The target is a DUF1059 domain-containing protein from Pseudomonadota: MARQFIDCREFPSDSKCTIAISADSQEELMEAAVQHAVAVHGAKDTPEFREEVRRSMHAGTPPLKVA

The starting design is an 86-residue minibinder: SSIDRIIFRLLALSEKIAEKVRRELEGLLRNRFDVKKLKARGKTIEIIVYPGKKAYEVITMMILYVERNKEYGISMVIDLLTKEDN

A model of the two together, with the target as the first chain:
């Protein structure tokens, strides 16, 4: 059971996103990241988008950094 | 959802902003979620929530809070910890 994270700062966005999400379950990480993108960034929950999110996952835990 | 607890770690522009954020978040979270920790230390705020079935509600609320208060200059890391069998 390895922790993974998604860092919203890596995605191009008109609104500067300063959020990263880490989880010890890829399924929970995917759901949280997709909900964030749909609710905040106007993304559509499609298989193609979910594959993009999956490819953006990193092993480990993101550092807390100044925006 | 299999999420057991969520740790929110926020970094604000200043200690003064961090304390303001702590107080605002206490008001938003206190009576809606099971908050185990909500403390500011320097420019950082650490929050531990046991969300029960409301995990995505508190995640969304925290994300929107950060987005709606851009002047606070907040960076946030959300740690999702799932249940472990023992």
């Amino acid at each position: 059971m390895a922790r993974q994270f998604i860092d919203c700062r890596e995605f191009p966005s008109d609104s500067k996103c300063t959020i990263a999400i880490s989880a010890d379950s890829q399924e929970e990480l995917m759901e949280a990241a997709v909900q964030h993108a749909v609710a905040v960034h106007g993304a559509k929950d499609t298989p193609e988008f979910r594959e993009e999110v999956r490819r953006s996952m990193h092993a480990g835990t993101p550092p807390l950094k100044v925006a | 959802s299999s999420i057991d607890r969520i740790i929110f770690r926020l970094l604000a522009l200043s200690e003064k902003i961090a304390e303001k954020v702590r107080r605002e978040l206490e008001g938003l979270l206190r009576n809606r979620f099971d908050v185990k920790k909500l403390k500011a230390r320097g420019k950082t705020i650490e929050i531990i929530v046991y969300p029960g079935k409301k995990a995505y509600e508190v995640i969304t609320m925290m994300i929107l809070y950060v987005e709606r208060n851009k002047e606070y200059g907040i960076s946030m890391v959300i740690d999702l910890l799932t249940k472990e069998d023992n």

The binder's fourth strand pairs, backbone to backbone, with the target's Thr18 to Asp24 stretch. Its second helix lies against the target's helical face from Glu28 to Val40, while its first strand meets the target's tail around Leu64 to Val66. All the structures and effects on binding here are computed, so take them as plausible guesses rather than measurements. Each step mutates the baseline, the best design so far.

Grafting K70L and L81K onto the starting design loosens its predicted grip. Binder Lys70 only grazes target Lys16, and leucine there finds no steady partner. The new Lys81 lies against target Arg3, so charge repulsion is a plausible cost, though the two mutations are not separated.

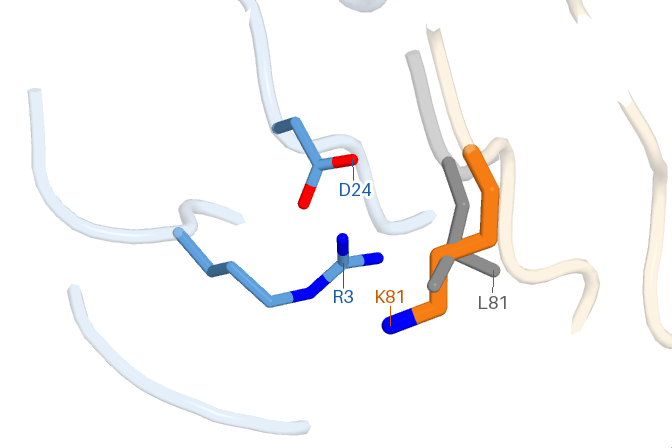
L81K, with the old side chain in gray, the new one in orange, and target Arg3 and Asp24 in blue. Throughout, dashed lines are the polar contacts of just the one model drawn; the text follows the consensus of the predictions, so the two can differ.

The sequence containing E67F and L80F is predicted to bind far more loosely. Binder Glu67 is peripheral, whereas Leu80 rests on target Ile21 and Ala23 and pairs its backbone with Ser22 and Asp24. A ring might crowd that pairing, but the variant cannot be placed reliably on the target.

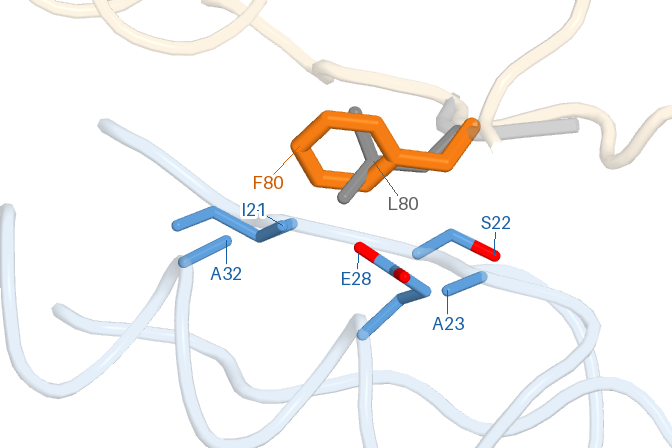
L80F beside target Ile21, Ser22 and Ala23.

Against the baseline, the S2R and T82Y variant loses on predicted affinity. Binder Ser2 hydrogen-bonds to target Glu28, and arginine, despite its complementary charge, holds no contact. Tyr82 spreads over target Ala23 to Ser25 and Glu28 but gives up threonine's hydrogen bonding to Asp24, and binder Leu80 loses its backbone bond there too. Extra surface seems a poor trade for these polar anchors.

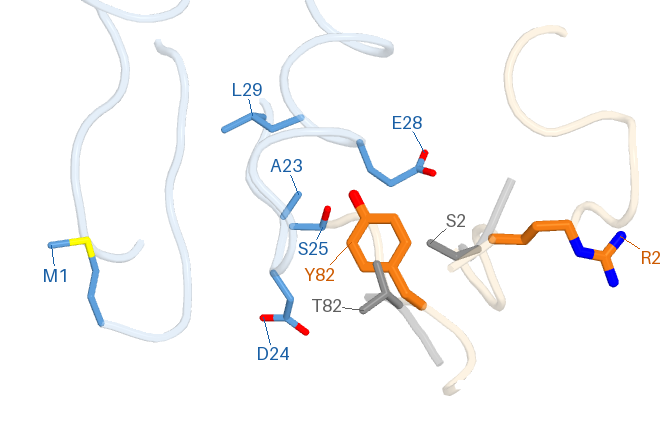
T82Y and S2R with target Ala23, Asp24, Ser25 and Glu28.

Taken alone, L80S is expected to bind far less tightly than the baseline. No dependable complex emerges, so serine's contacts are unknown. I infer that leucine's hydrophobic cover of target Ile21 and Ala23 helps hold the paired strands together.

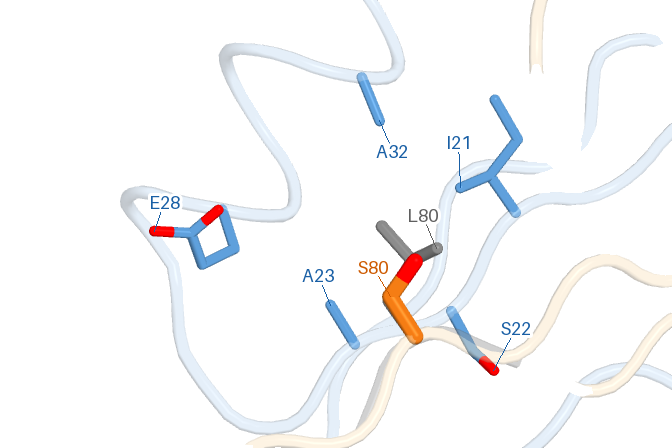
L80S beside target Ile21, Ser22 and Ala23.

Computed affinity following K70P and T82N turns out lower. Proline brushes target Lys16 much as lysine does. Asn82 keeps a backbone hydrogen bond to target Asp24 but loses threonine's side-chain bond and its fit against Asp24 and Glu28, while binder Ile78 slips off target Ile19. I suspect position 82, although proline could also strain its loop.

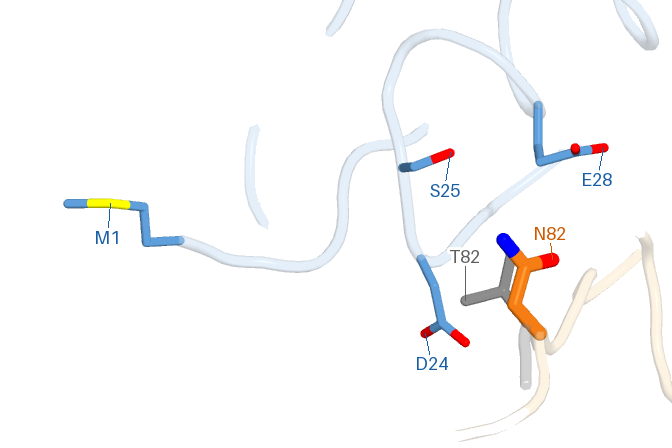
T82N near target Asp24, Ser25 and Glu28.

The next step brings K16D and K53G, and predicted binding is about the same. Neither binder position engages the target before or after, so the starting design remains the baseline.

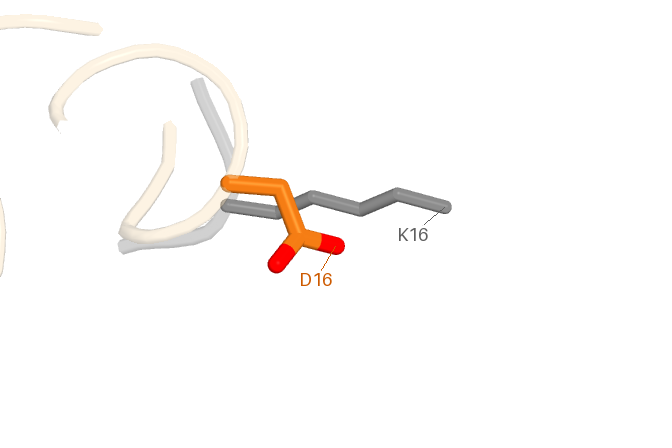
K16D on the binder, with no target residue near enough to draw.

Introducing G73N leaves the modelled grip essentially unchanged. The binder loop gives up a faint contact with target Ala67, and binder Ile78 again leaves target Ile19, which suggests that neither contact is decisive.

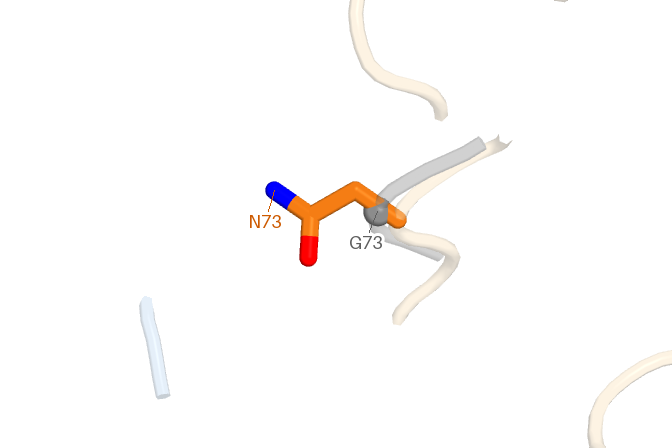
G73N on the binder, with no target residue within drawing range.

The sequence containing I63V is predicted to bind about as tightly as before. In the binder's second helix, Ile63 touches target Ile19, His36 and Val40, while the shorter valine reaches only Val40. Isoleucine's extra reach apparently brings little net benefit.

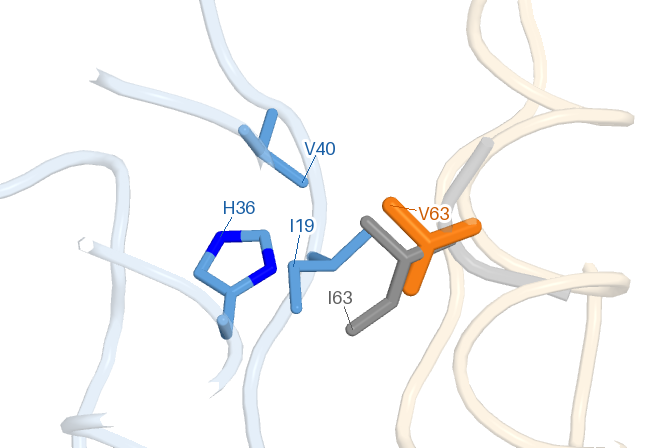
I63V with target Ile19, His36 and Val40.

Against the baseline, E84V ties on computed affinity. This position near the binder's C-terminus has no lasting target contact as either glutamate or valine.

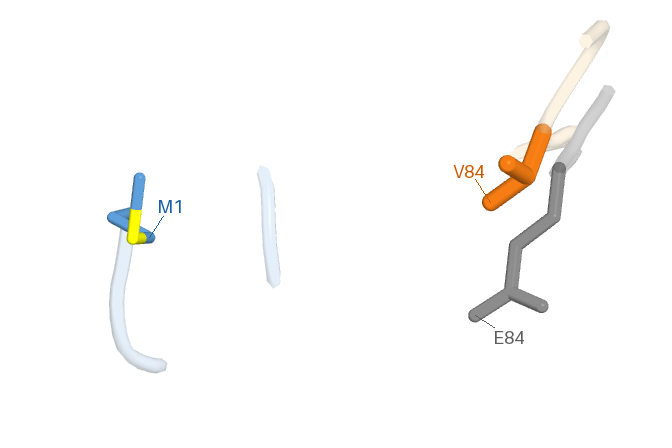
E84V with target Met1.

On its own, the Y56N variant may well bind as tightly as the baseline, going by the prediction. Binder Tyr56 hydrogen-bonds to target Glu28 and lies along Glu31, Ala32 and Gln35. Asparagine concentrates on Gln35, where new hydrogen bonding may make up for the lost ring.

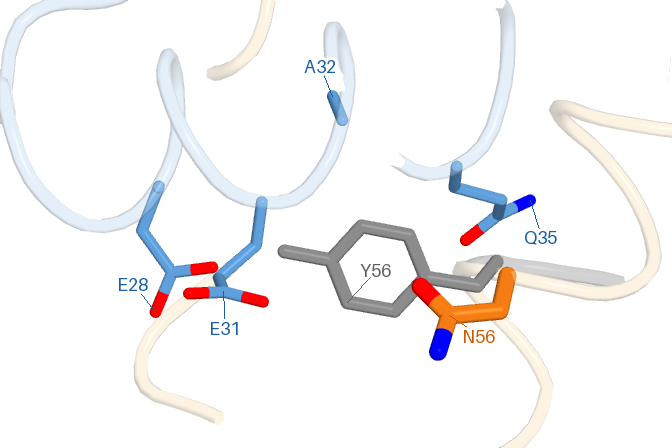
Y56N with target Glu28, Glu31, Ala32 and Gln35.

Predicted affinity after S75K comes out lower. Binder Ser75 hydrogen-bonds to the target's backbone at Lys65 and Ala67. Lysine lies along that tail without the bonds and brings its positive charge near target Arg9, and either effect could hurt.

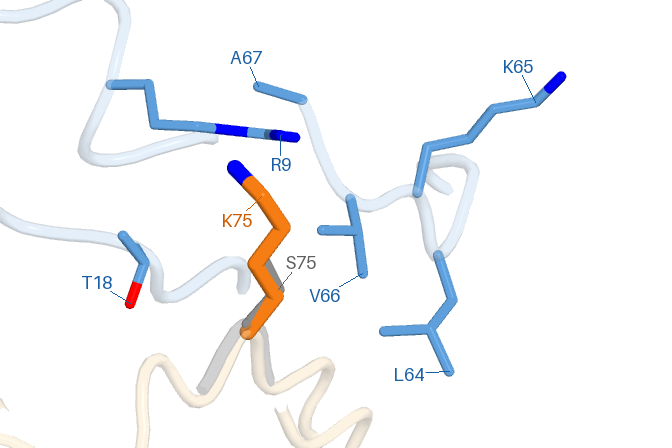
S75K with target Arg9, Lys65, Val66 and Ala67.

The binder next receives L81F, and the predicted outcome is an improvement. Leu81 only skims target Arg3 and Asp24, whereas phenylalanine settles against Arg3. An aromatic face suits a guanidinium group, perhaps through a cation–π interaction, where the earlier lysine offered a like charge. Binder Asp79 also gains a hydrogen bond to target Ser22, while Leu80 loses its backbone bond to target Asp24. This variant becomes the baseline.

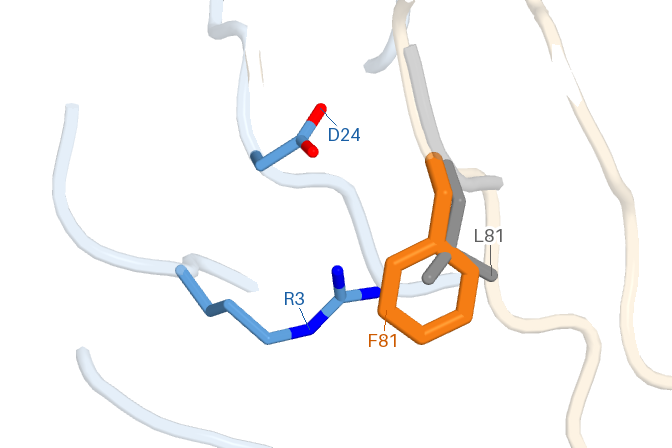
L81F with target Arg3 and Asp24.

Grafting I63S onto that baseline greatly improves its predicted grip. Isoleucine's nonpolar contact with target Ile19 and His36 gives way to a hydrogen bond to His36. Binder Leu64 now meets target Val40, and binder Ser75 rests against target Ala67. Since trimming to valine made no difference, the gain probably comes from giving the histidine a small polar partner, which may also let the helix settle better. I63S is carried forward with L81F.

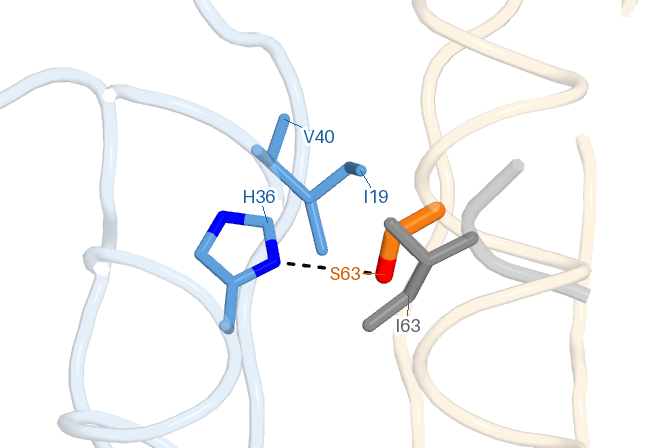
I63S with target Ile19, His36 and Val40.

With T82H, the sequence is predicted to bind more loosely. Histidine touches target Met1 and Asp24 but loses threonine's hydrogen bonding to Asp24, and both it and binder Ile3 are out of contact with target Glu28. Like tyrosine and asparagine, it seems unable to reproduce threonine's compact, bonded fit.

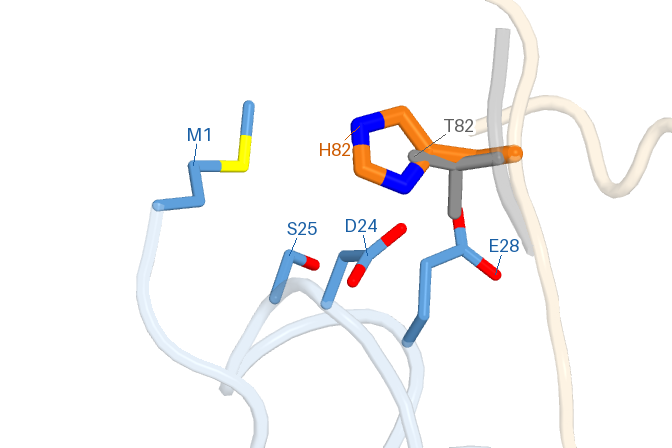
T82H with target Met1, Asp24 and Glu28.

The T44V and L64Q variant ties with the baseline on modelled affinity. In the binder's third strand, Val44 makes fuller contact with the target's Leu64 than threonine does. The binder's own Leu64 rests on target Val40, while glutamine only grazes Ala39 and Val40. The effects may cancel or both be small, and neither mutation is kept.

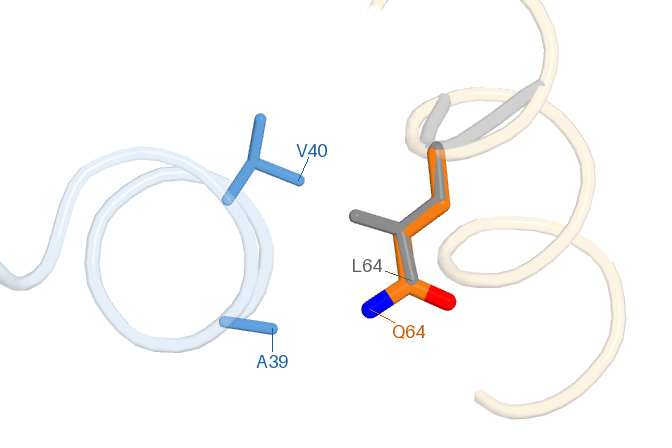
Binder mutation L64Q with target Ala39 and Val40.

Taken together, L11G and L80N are expected to weaken binding. Glycine removes most of binder Leu11's contact with target Leu64, Lys65 and Val66, and binder Ser75 comes off target Ala67. Asn80 preserves the strand pairing and adds a bond to the backbone of target Ser22, but no longer covers Ile21. Both mutations shed hydrophobic contact, so either could be responsible.

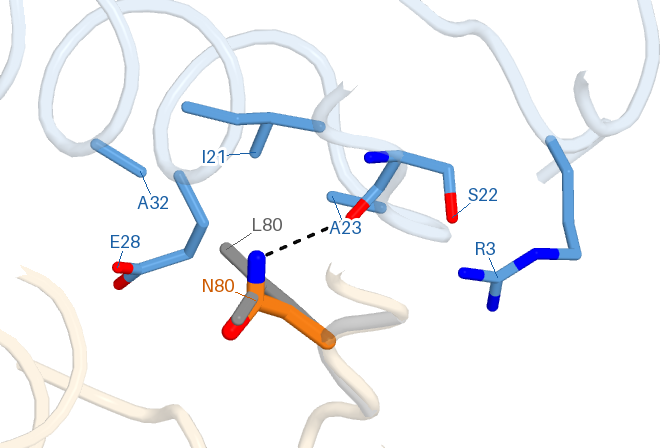
L80N with target Arg3, Ile21, Ser22 and Ala23.

Computed affinity following L64Q alone turns out about the same. Leucine's contact with target Val40 again fades to a light touch on Ala39 and Val40. That contact looks dispensable, which implies that T44V added little earlier. The baseline keeps leucine.

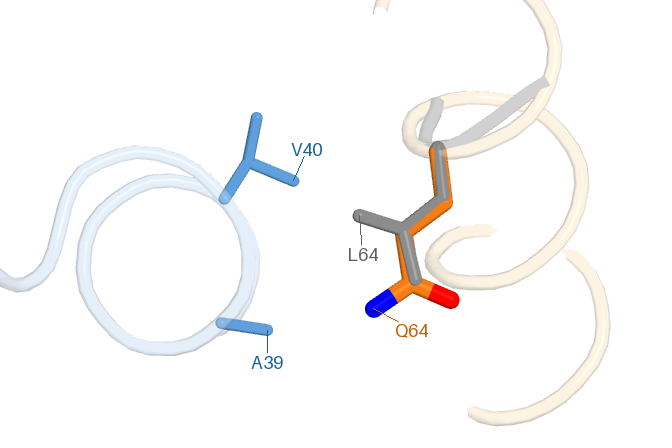
Binder mutation L64Q beside target Ala39 and Val40.

Another step combines S63I and L80Y, and predicted binding declines steeply. Isoleucine returns to target Ile19, His36 and Val40 without the hydrogen bond. Tyr80 keeps leucine's contacts and reaches target Ala32, while binder Tyr56 loses target Glu31 and Ala32, and binder Ile3 loses target Glu28. The ring may displace its neighbours, but undoing I63S could explain much of the drop by itself.

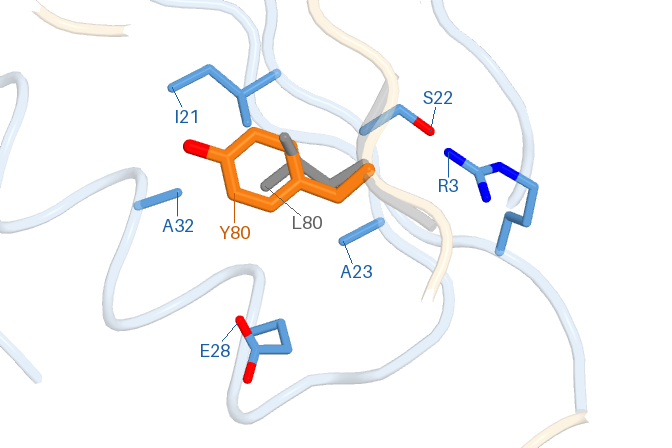
L80Y with target Ile21, Ala23, Glu28 and Ala32.

Adding D79S and D85N to the baseline improves its predicted grip. Ser79 hydrogen-bonds to target Ser22 just as aspartate does, binder position 85 has no steady contact either way, and binder Ser75 no longer rests on target Ala67. These contacts do not explain the gain. Both mutations remove a negative charge, but neither can be credited alone, and both are kept.

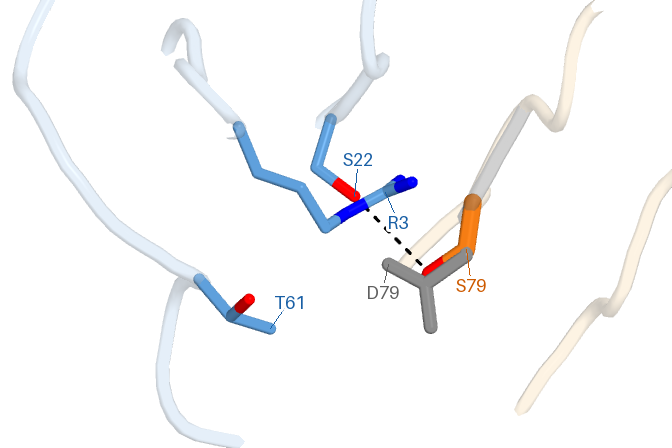
D79S with target Arg3, Ser22 and Thr61.

The best design overall carries I63S, D79S, L81F and D85N, and is predicted to bind far better than the start, with a confidently modelled interface: SSIDRIIFRLLALSEKIAEKVRRELEGLLRNRFDVKKLKARGKTIEIIVYPGKKAYEVITMMSLYVERNKEYGISMVISLFTKENN

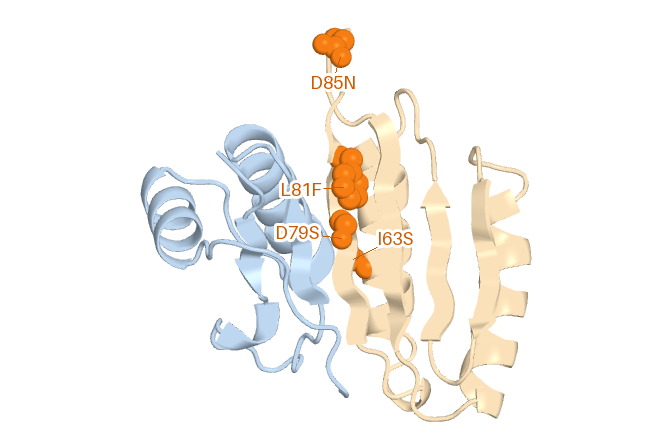
The whole final complex, with the target in pale blue, the binder in pale orange, and side chains that differ from the start as orange spheres.

For this target, the predictions favor a binder strand that pairs with target Thr18 to Ser22 and lays hydrophobic side chains, here Met76, Ile78 and Leu80, over target Ile19, Ile21 and Ala23. They favor leucine at binder position 80, an aromatic ring at 81 against target Arg3, and threonine at 82 bonded to target Asp24. The largest predicted gain comes from a small hydroxyl side chain at binder position 63, facing target His36. Binder Ser79 and Asn85 are favored as a pair.

At the edges, the preferred designs keep binder Ser75 and Leu11 on the target's tail and Ser2 on target Glu28, though the evidence for the latter two comes from paired mutations. Binder positions 56 and 64 tolerate the polar replacements tried. The predictions argue against placing positive charge near target Arg3 or Arg9, making binder position 80 polar or, less certainly, aromatic, and trading the compact hydrogen-bonding residues at binder positions 75 and 82 for larger ones.